The target is an enoyl-CoA hydratase-related protein from Actinomycetes.

Target sequence: MPTLTKDSTVWTLDLGSDENRFHPEWLEQTDALLDEIADSTEPAVLVTAGSGKFFSNGLDLEWLGANGDRLGWYVDRIHALFAKVLTLPVPTVAAVNGHAFGGGAMLAMAHDFRVMREDRGFFCFPRSTSTSRSPPGCPP

Starting nanobody, numbered sequentially along the chain: QVQLQESGGGLVQAGGSLRLSCAASGSISNDNIVGWYRQAPGKQREFVAISFGENTSYAGSVKGRFTISRDNAKNTVYLQMNSLEPEDTAVYYCNVFKGRNTYWGQGTQVTVSA

This is the structural model for those sequences.
Amino acid sequence: MPTLTKDSTVWTLDLGSDENRFHPEWLEQTDALLDEIADSTEPAVLVTAGSGKFFSNGLDLEWLGANGDRLGWYVDRIHALFAKVLTLPVPTVAAVNGHAFGGGAMLAMAHDFRVMREDRGFFCFPRSTSTSRSPPGCPP
Amino acid sequence: QVQLQESGGGLVQAGGSLRLSCAASGSISNDNIVGWYRQAPGKQREFVAISFGENTSYAGSVKGRFTISRDNAKNTVYLQMNSLEPEDTAVYYCNVFKGRNTYWGQGTQVTVSA
């Protein structure tokens, strides 16, 4: 589950220690933490990272398989998350600590800047949803 | 706007295999979520398999025996069912999420005899 740590002018959003998939509870908690940032009058920089092997693997296909009739709502919630990150009133950095796939890569792309871990992580998109421009620190 | 038609169901003995097909009337891409569900008599529809891009997920009861795949060029989704058990007897439905809508097929009967 995501957590927010505030250390002076640097705020760190920890996405969690597992695959950090977009389960509805994970989305709800992440949304609430982002609201704290958006409502603050003092933040300088947001850094988003996972604390384990992954940044985020995106869609929670297990939840979605069991809840297929809610797919429209689910997609809307995920798009709202990306929009919220994109429009935050502070500079944002995705510190891609590990694997980022599909919707997880799109979450990283919603940040202003991206940095990648050099030794084992990589930054990936679905082909049909990828941008035409590679982020700084990612393979082209 | 997408119409789905399942085929490939039938009667098979326990331990056998079947391959289900789901033909779509419109284009399917890796951005579309596709899935298989099943409903046994008197039970609620249950999840079987789902695919999005290169990622898949399976219900625990079918993991290792069933494989979802797709051929986007043919606008077709498949379910390969191996090591079938009588408990797999159900009507199998495919679905596709596209354009913020979920589309369902009419279903195909699979019957596994002891």
């Amino acid at each position: 589950m995501p957590t927010l740590t505030k250390d002076s002018t640097v705020w760190t959003l920890d996405l969690g220690s597992d695959e950090n998939r977009f389960h509805p509870e994970w989305l709800e908690q992440t949304d609430a933490l982002l609201d704290e940032i958006a409502d603050s009058t003092e933040p300088a920089v947001l850094v988003t990272a996972g604390s384990g092997k992954f940044f985020s693997n995106g869609l929670d296909l297990e939840w979605l398989g069991a809840n297929g009739d809610r797919l429209g709502w689910y997609v809307d919630r995920i798009h709202a998350l990306f929009a919220k990150v994109l429009t935050l009133p502070v500079p944002t950095v995705a510190a891609v600590n590990g694997h980022a796939f599909g919707g997880g890569a799109m979450l990283a792309m919603a940040h202003d800047f991206r940095v990648m871990r050099e030794d084992r992580g990589f930054f990936c998109f679905p082909r049909s949803t990828s941008t035409s421009r590679s982020p700084p620190g990612c393979p082209p | 706007q997408v119409q789905l038609q399942e085929s490939g169901g039938g009667l098979v003995q326990a331990g056998g295999s079947l391959r289900l097909s789901c033909a779509a009337s419109g284009s399917i891409s890796n951005d579309n979520i596709v899935g298989w569900y099943r409903q046994a008599p008197g039970k609620q529809r249950e999840f079987v398999a789902i695919s999005f891009g290169e990622n898949t997920s399976y219900a625990g009861s079918v993991k290792g025996r069933f494989t979802i795949s797709r051929d986007n060029a043919k606008n077709t989704v498949y379910l390969q069912m191996n090591s079938l058990e009588p408990e797999d007897t159900a009507v199998y439905y495919c679905n596709v999420f596209k354009g913020r809508n979920t589309y369902w097929g009419q279903g195909t009967q699979v019957t596994v005899s002891a």

Every structure and binding outcome here comes from computation, not experiment.

The first candidate is K98S, in CDR3, where the binder's Lys98 has no consistent contact with the target. The prediction is a gain of affinity, so it becomes the running best. Ser98 makes no consistent contact either, but neighbouring Phe97 trades the target's Val75 for Leu64 and Gly68. The benefit may be indirect, through how the loop sits.

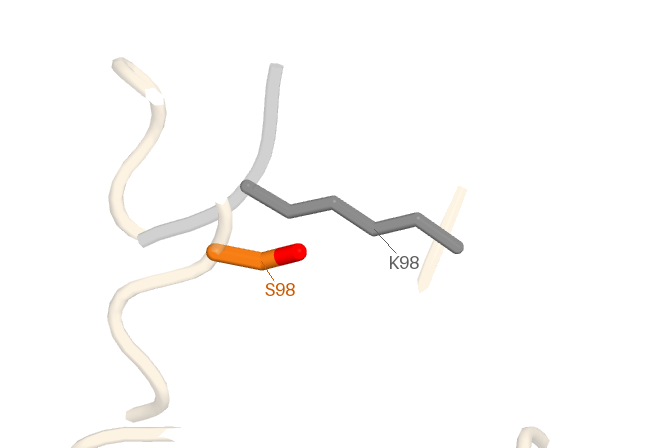
K98S, with no target residue near enough to draw; close-ups show old side chains in gray, new ones in orange and target residues in blue. Each close-up shows one of several predicted models, with close polar atoms joined by dashes; the discussion ignores those that don't recur across predictions.

Next is D31M+G99R. Asp31 in CDR1 has no regular partner, while Gly99 in CDR3 grazes the target's Leu71 and Val75. Predicted affinity is far lower than for the running best, and the pair is dropped. No reliable binding arrangement emerges. Arginine may crowd the target's helix, but this candidate cannot separate the two changes.

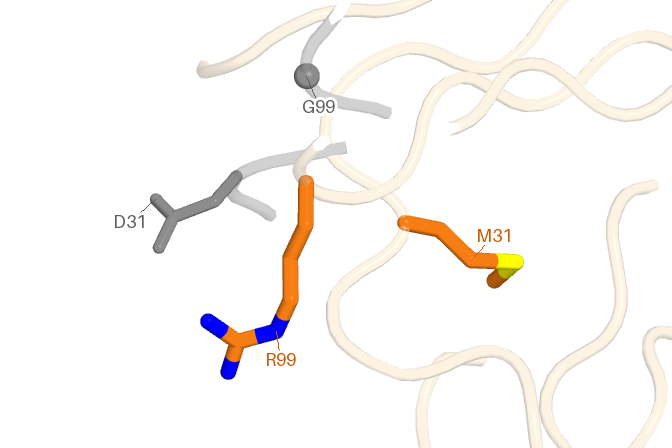
D31M+G99R laid onto the earlier pose, with no target residue near enough to draw.

R100Y+N101L replaces Arg100, which lies against the target's Gly72 and Val75 and forms a salt bridge with Asp76, and Asn101, which brushes Leu71. Should these changes be adopted, the target is expected to be held far more weakly, so both are discarded. The binder has no dependable placement. Losing the charge pairing is a plausible cause, though Leu101 could contribute.

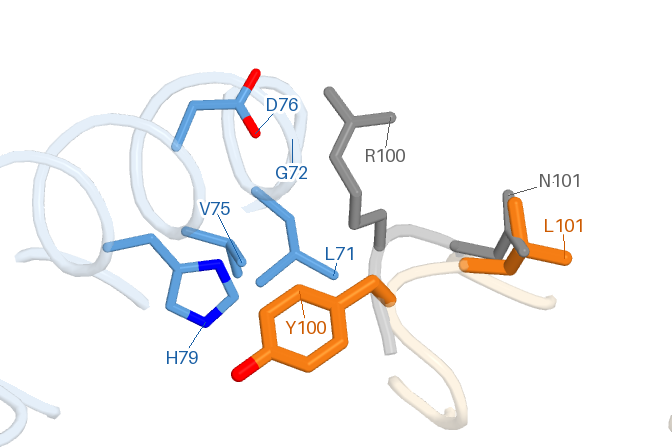
R100Y+N101L laid onto the earlier pose, beside target Leu71, Gly72, Val75, Asp76 and His79.

In E54D+F97G, Glu54 of CDR2 starts without a consistent partner, and Phe97 rests against the target's Leu64, Gly68 and Leu71. Carrying both changes, the binder forms a stronger predicted interaction and becomes the running best. Asp54 reaches the target's Pro140, while Gly97 only skims Leu71. The binder's Arg100 gains a backbone-to-backbone hydrogen bond with Gly72 and additional contact with Asp76. Removing the ring may let CDR3 settle against the helix, although Asp54's share is unknown.

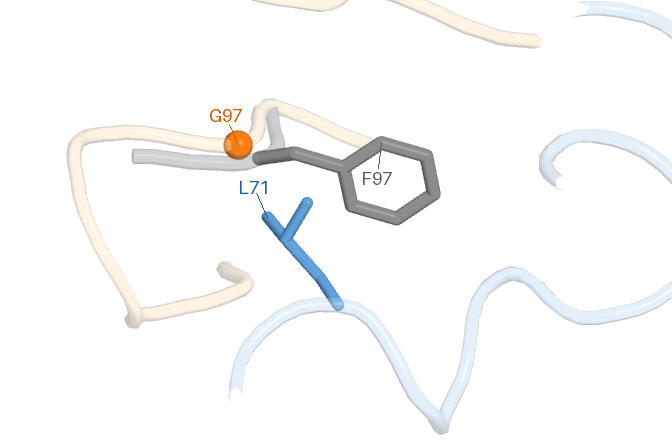
F97G near target Leu71, with the old binder laid onto the new pose.

T56I+N101Q alters two fringe residues: Thr56 lightly touches the target's Leu61, and Asn101 does the same to Leu71. The computed result is a loss of affinity, and neither change stays. Ile56 and Gln101 keep the same glancing contacts, which leaves the loss unexplained.

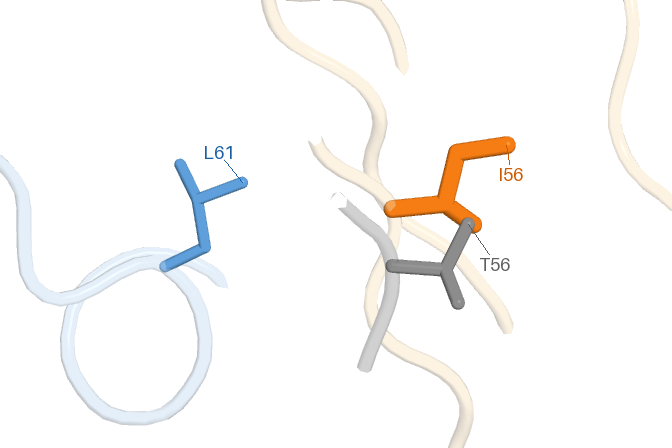
T56I beside target Leu61.

Then comes D31T+T56S. Asp31 now sits against the target's Ser128, and Thr56 still grazes Leu61. Predicted affinity is similar to that of the running best, which stays in place. Thr31 brushes Pro126 and Arg127, Ser56 remains at the edge of Leu61, and the binder's Arg100 loses its backbone hydrogen bond to Gly72. Apparently that bond is dispensable, or its loss is offset.

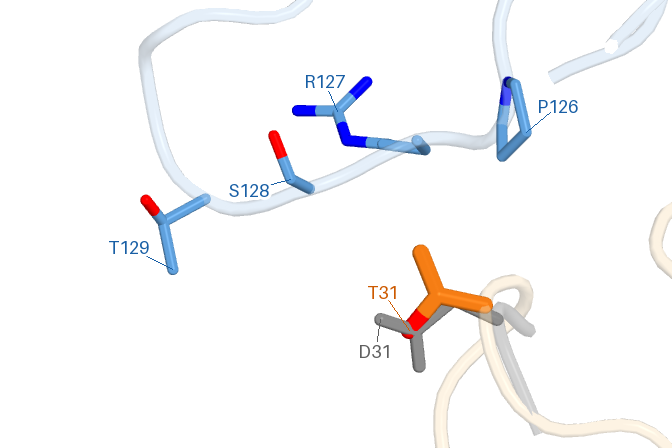
D31T near target Pro126, Arg127, Ser128 and Thr129.

I33H+S98G changes Ile33 of CDR1, which leans on the target's Leu64, and Ser98, now just in reach of Leu71. With these changes, the target is predicted to be held much more weakly, and they are set aside. No convincing complex forms in the model. A polar histidine may suit the leucine surface poorly, and another glycine may make CDR3 too flexible; either could be responsible.

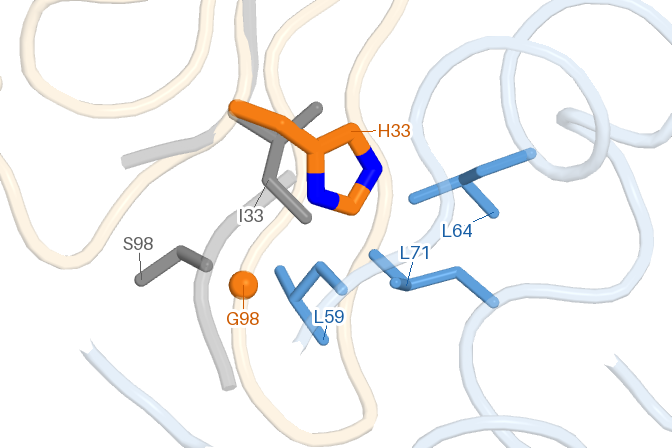
I33H+S98G laid onto the earlier pose, near target Leu59, Leu64 and Leu71.

In S57A+T102F, Ser57 of CDR2 starts against the target's Leu61, and Thr102 of CDR3 skims Gly68 and Leu71. The modelled interaction roughly matches that of the running best, so the pair is not kept. Ala57 contacts both Leu61 and Glu62, and Phe102 sits more fully against Gly68 and Leu71, but the binder's Arg100 loses Val75. The gains and the loss may cancel.

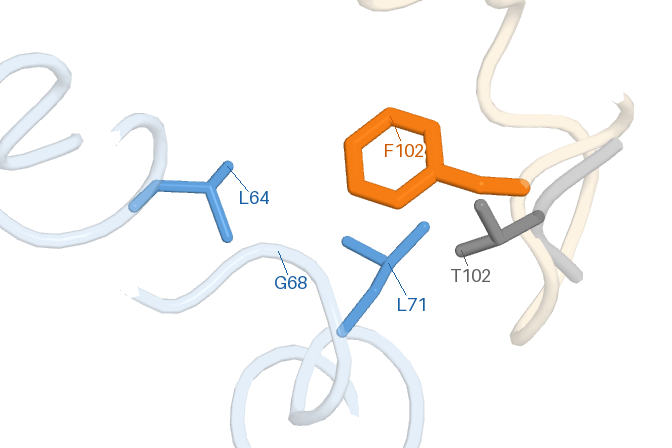
T102F beside target Leu64, Gly68 and Leu71.

G99R on its own replaces the glycine that grazes the target's Leu71 and Val75. The prediction is a large loss of affinity, and the change is rejected. Again there is no reliable arrangement, and this time arginine alone accounts for it. The position probably lacks room for a long side chain, or needs a backbone shape that glycine adopts easily.

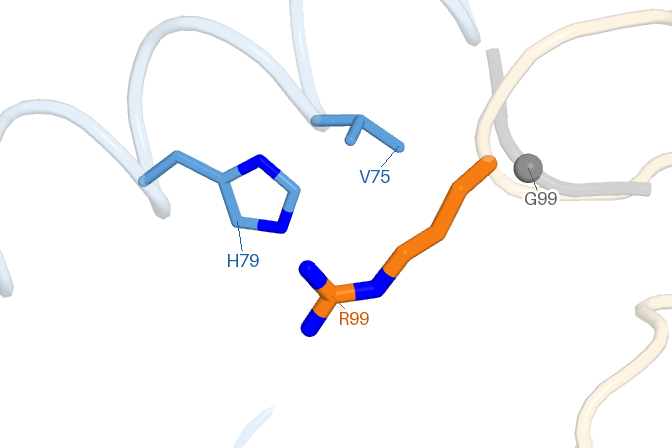
G99R laid onto the earlier pose, near target Val75 and His79.

D31Q+S98I changes Asp31, against the target's Ser128, and Ser98, at the edge of Leu71. Computed affinity is about the same, so the running best stands. Gln31 contacts Arg127 as well as Ser128, while Ile98 still only brushes Leu71. Both positions seem fairly tolerant, and the earlier gain from K98S may owe more to removing lysine than to adding serine.

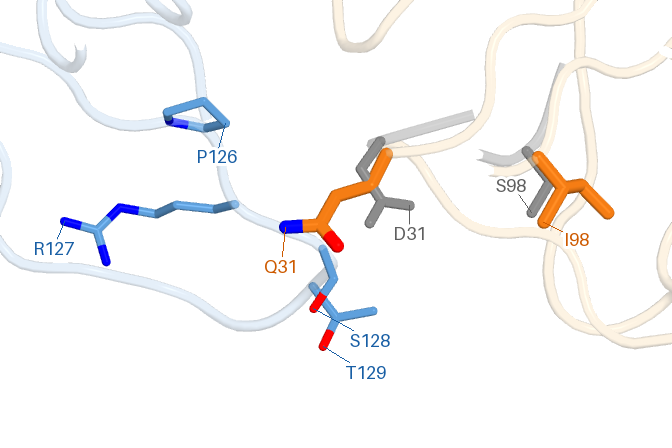
D31Q+S98I, with target Pro126, Arg127, Ser128 and Thr129.

S51G+S57H falls within CDR2, where Ser51 has no regular partner and Ser57 lies against the target's Leu61. With this pair, the target is expected to be held more tightly, making it the new running best. Gly51 stays out of contact, and His57 spans Leu61 and Glu62. Its ring could cover the leucine while offering a polar edge to the glutamate. Ala57 reached the same residues without an overall gain, so the ring's chemistry or a loop adjustment from Gly51 may be what matters.

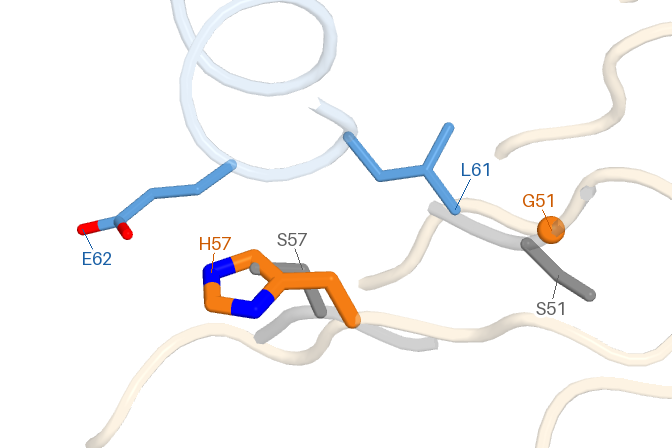
S51G+S57H beside target Leu61 and Glu62.

N30T+G99R combines a change at Asn30, which has no consistent target contact, with one at Gly99, still skimming the target's Leu71 and Val75. The predicted interaction is far weaker than that of the running best, and both changes are dropped. The binder finds no dependable placement, as in every candidate with Arg99, so little can be learned about Thr30.

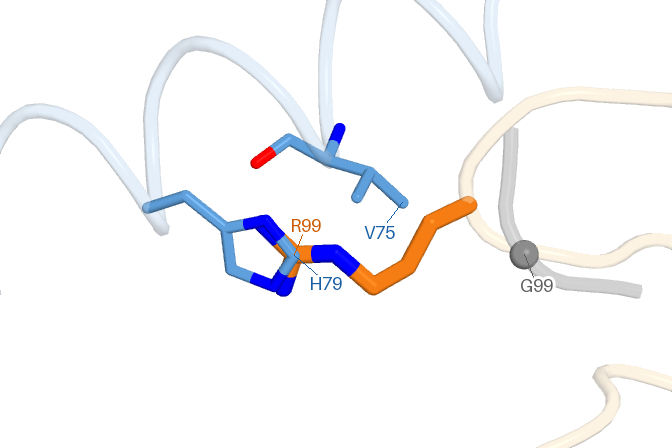
G99R laid onto the earlier pose, next to target Val75 and His79.

R100Y is now tried alone. Arg100 lies along the target's Gly72, Val75 and Asp76, with a backbone hydrogen bond to Gly72 and the salt bridge to Asp76. The computed outcome is a loss of affinity, so arginine stays. The binder shifts, and Tyr100 retains only contact with Asp76. A neutral ring cannot replace the charge pairing, which probably helps fix CDR3 in position.

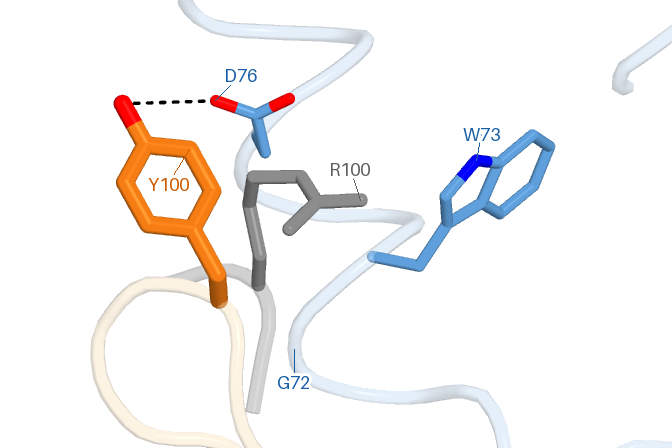
R100Y near target Gly72, Trp73 and Asp76, with the old binder laid onto the new pose.

N55Q+T102Q replaces Asn55, which grazes the target's Leu61, and Thr102, which brushes Gly68 and Leu71. Predicted affinity is higher, and this becomes the running best. Gln55 hydrogen bonds to the target's Arg21 and the backbone of Asn57. Gln102 hydrogen bonds to the Gly68 backbone and rests against Leu71. The binder's Arg100 loses some contact with Asp76 but keeps the salt bridge. Glutamine's reach likely brings these polar loop groups into range, though neither change is tested alone.

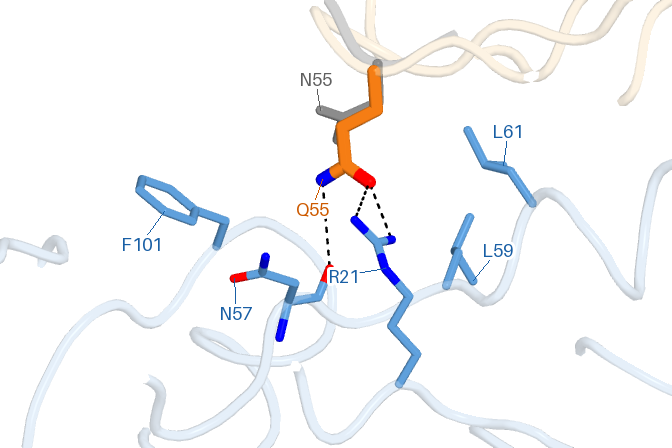
N55Q among target Arg21, Asn57, Leu59, Leu61 and Phe101.

N95T+R100G changes Asn95, which has no regular partner, and Arg100, still against the target's Gly72 and Val75 and paired with Asp76. With these changes, the target is predicted to be held more weakly, so they are not adopted. The binder shifts: Thr95 grazes Leu71, and Gly100 offers Asp76 a backbone hydrogen bond. Ile33 gains the target's Leu71, Tyr74 and Val75, but Ile50 loses Gly65, Phe52 loses Leu61, and Gln55 loses its bond to Arg21. As with Tyr100, this suggests the salt bridge steadies the whole interface, although Thr95 may contribute.

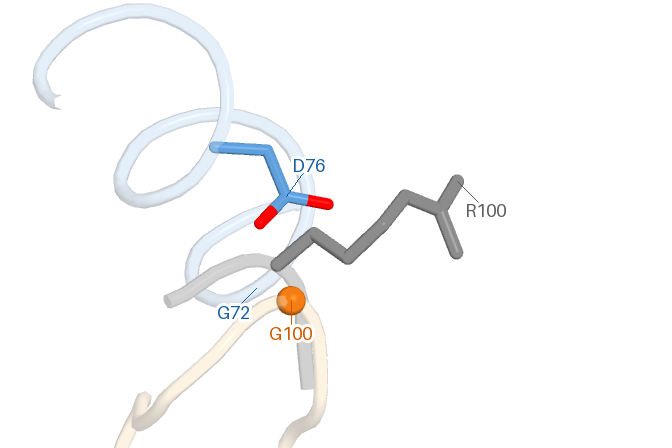
R100G near target Gly72 and Asp76, with the old binder laid onto the new pose.

The overall best design carries S51G+E54D+N55Q+S57H+F97G+K98S+T102Q. It is predicted to bind far better than the starting nanobody, with moderate confidence in the modelled interface.

Final sequence: QVQLQESGGGLVQAGGSLRLSCAASGSISNDNIVGWYRQAPGKQREFVAIGFGDQTHYAGSVKGRFTISRDNAKNTVYLQMNSLEPEDTAVYYCNVGSGRNQYWGQGTQVTVSA

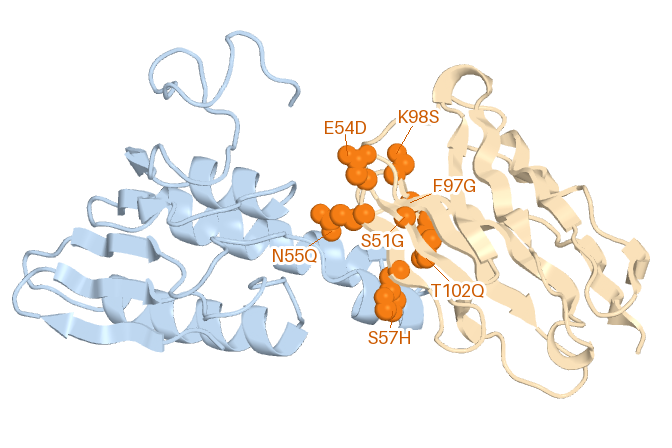
The final complex, with the target pale blue, the binder pale orange and side chains that differ from the start as orange spheres.

For this target, the predictions favor hydrophobic side chains at binder positions 33, 50 and 52, covering the target's Leu59, Leu61 and Leu64. Framework residues Phe47 and Tyr37 meet the target's Gly65, the tyrosine through a hydrogen bond to its backbone. Of these five positions, only 33 is varied, so the case rests mostly on modelled contacts.

Around that core, the predictions favor Arg100 for the target's Asp76, glutamines at 55 and 102 to reach polar loop groups, and His57 over the target's Leu61 and Glu62. The last three, like Gly51, Asp54 and Gly97, have support only as parts of pairs. Position 31 appears to accept several polar residues, and position 98 does as well with isoleucine as with serine, having fared worse with lysine. The predictions argue most clearly against replacing Gly99 with arginine or giving up the charge at 100, and less certainly against histidine at 33 or glycine at 98.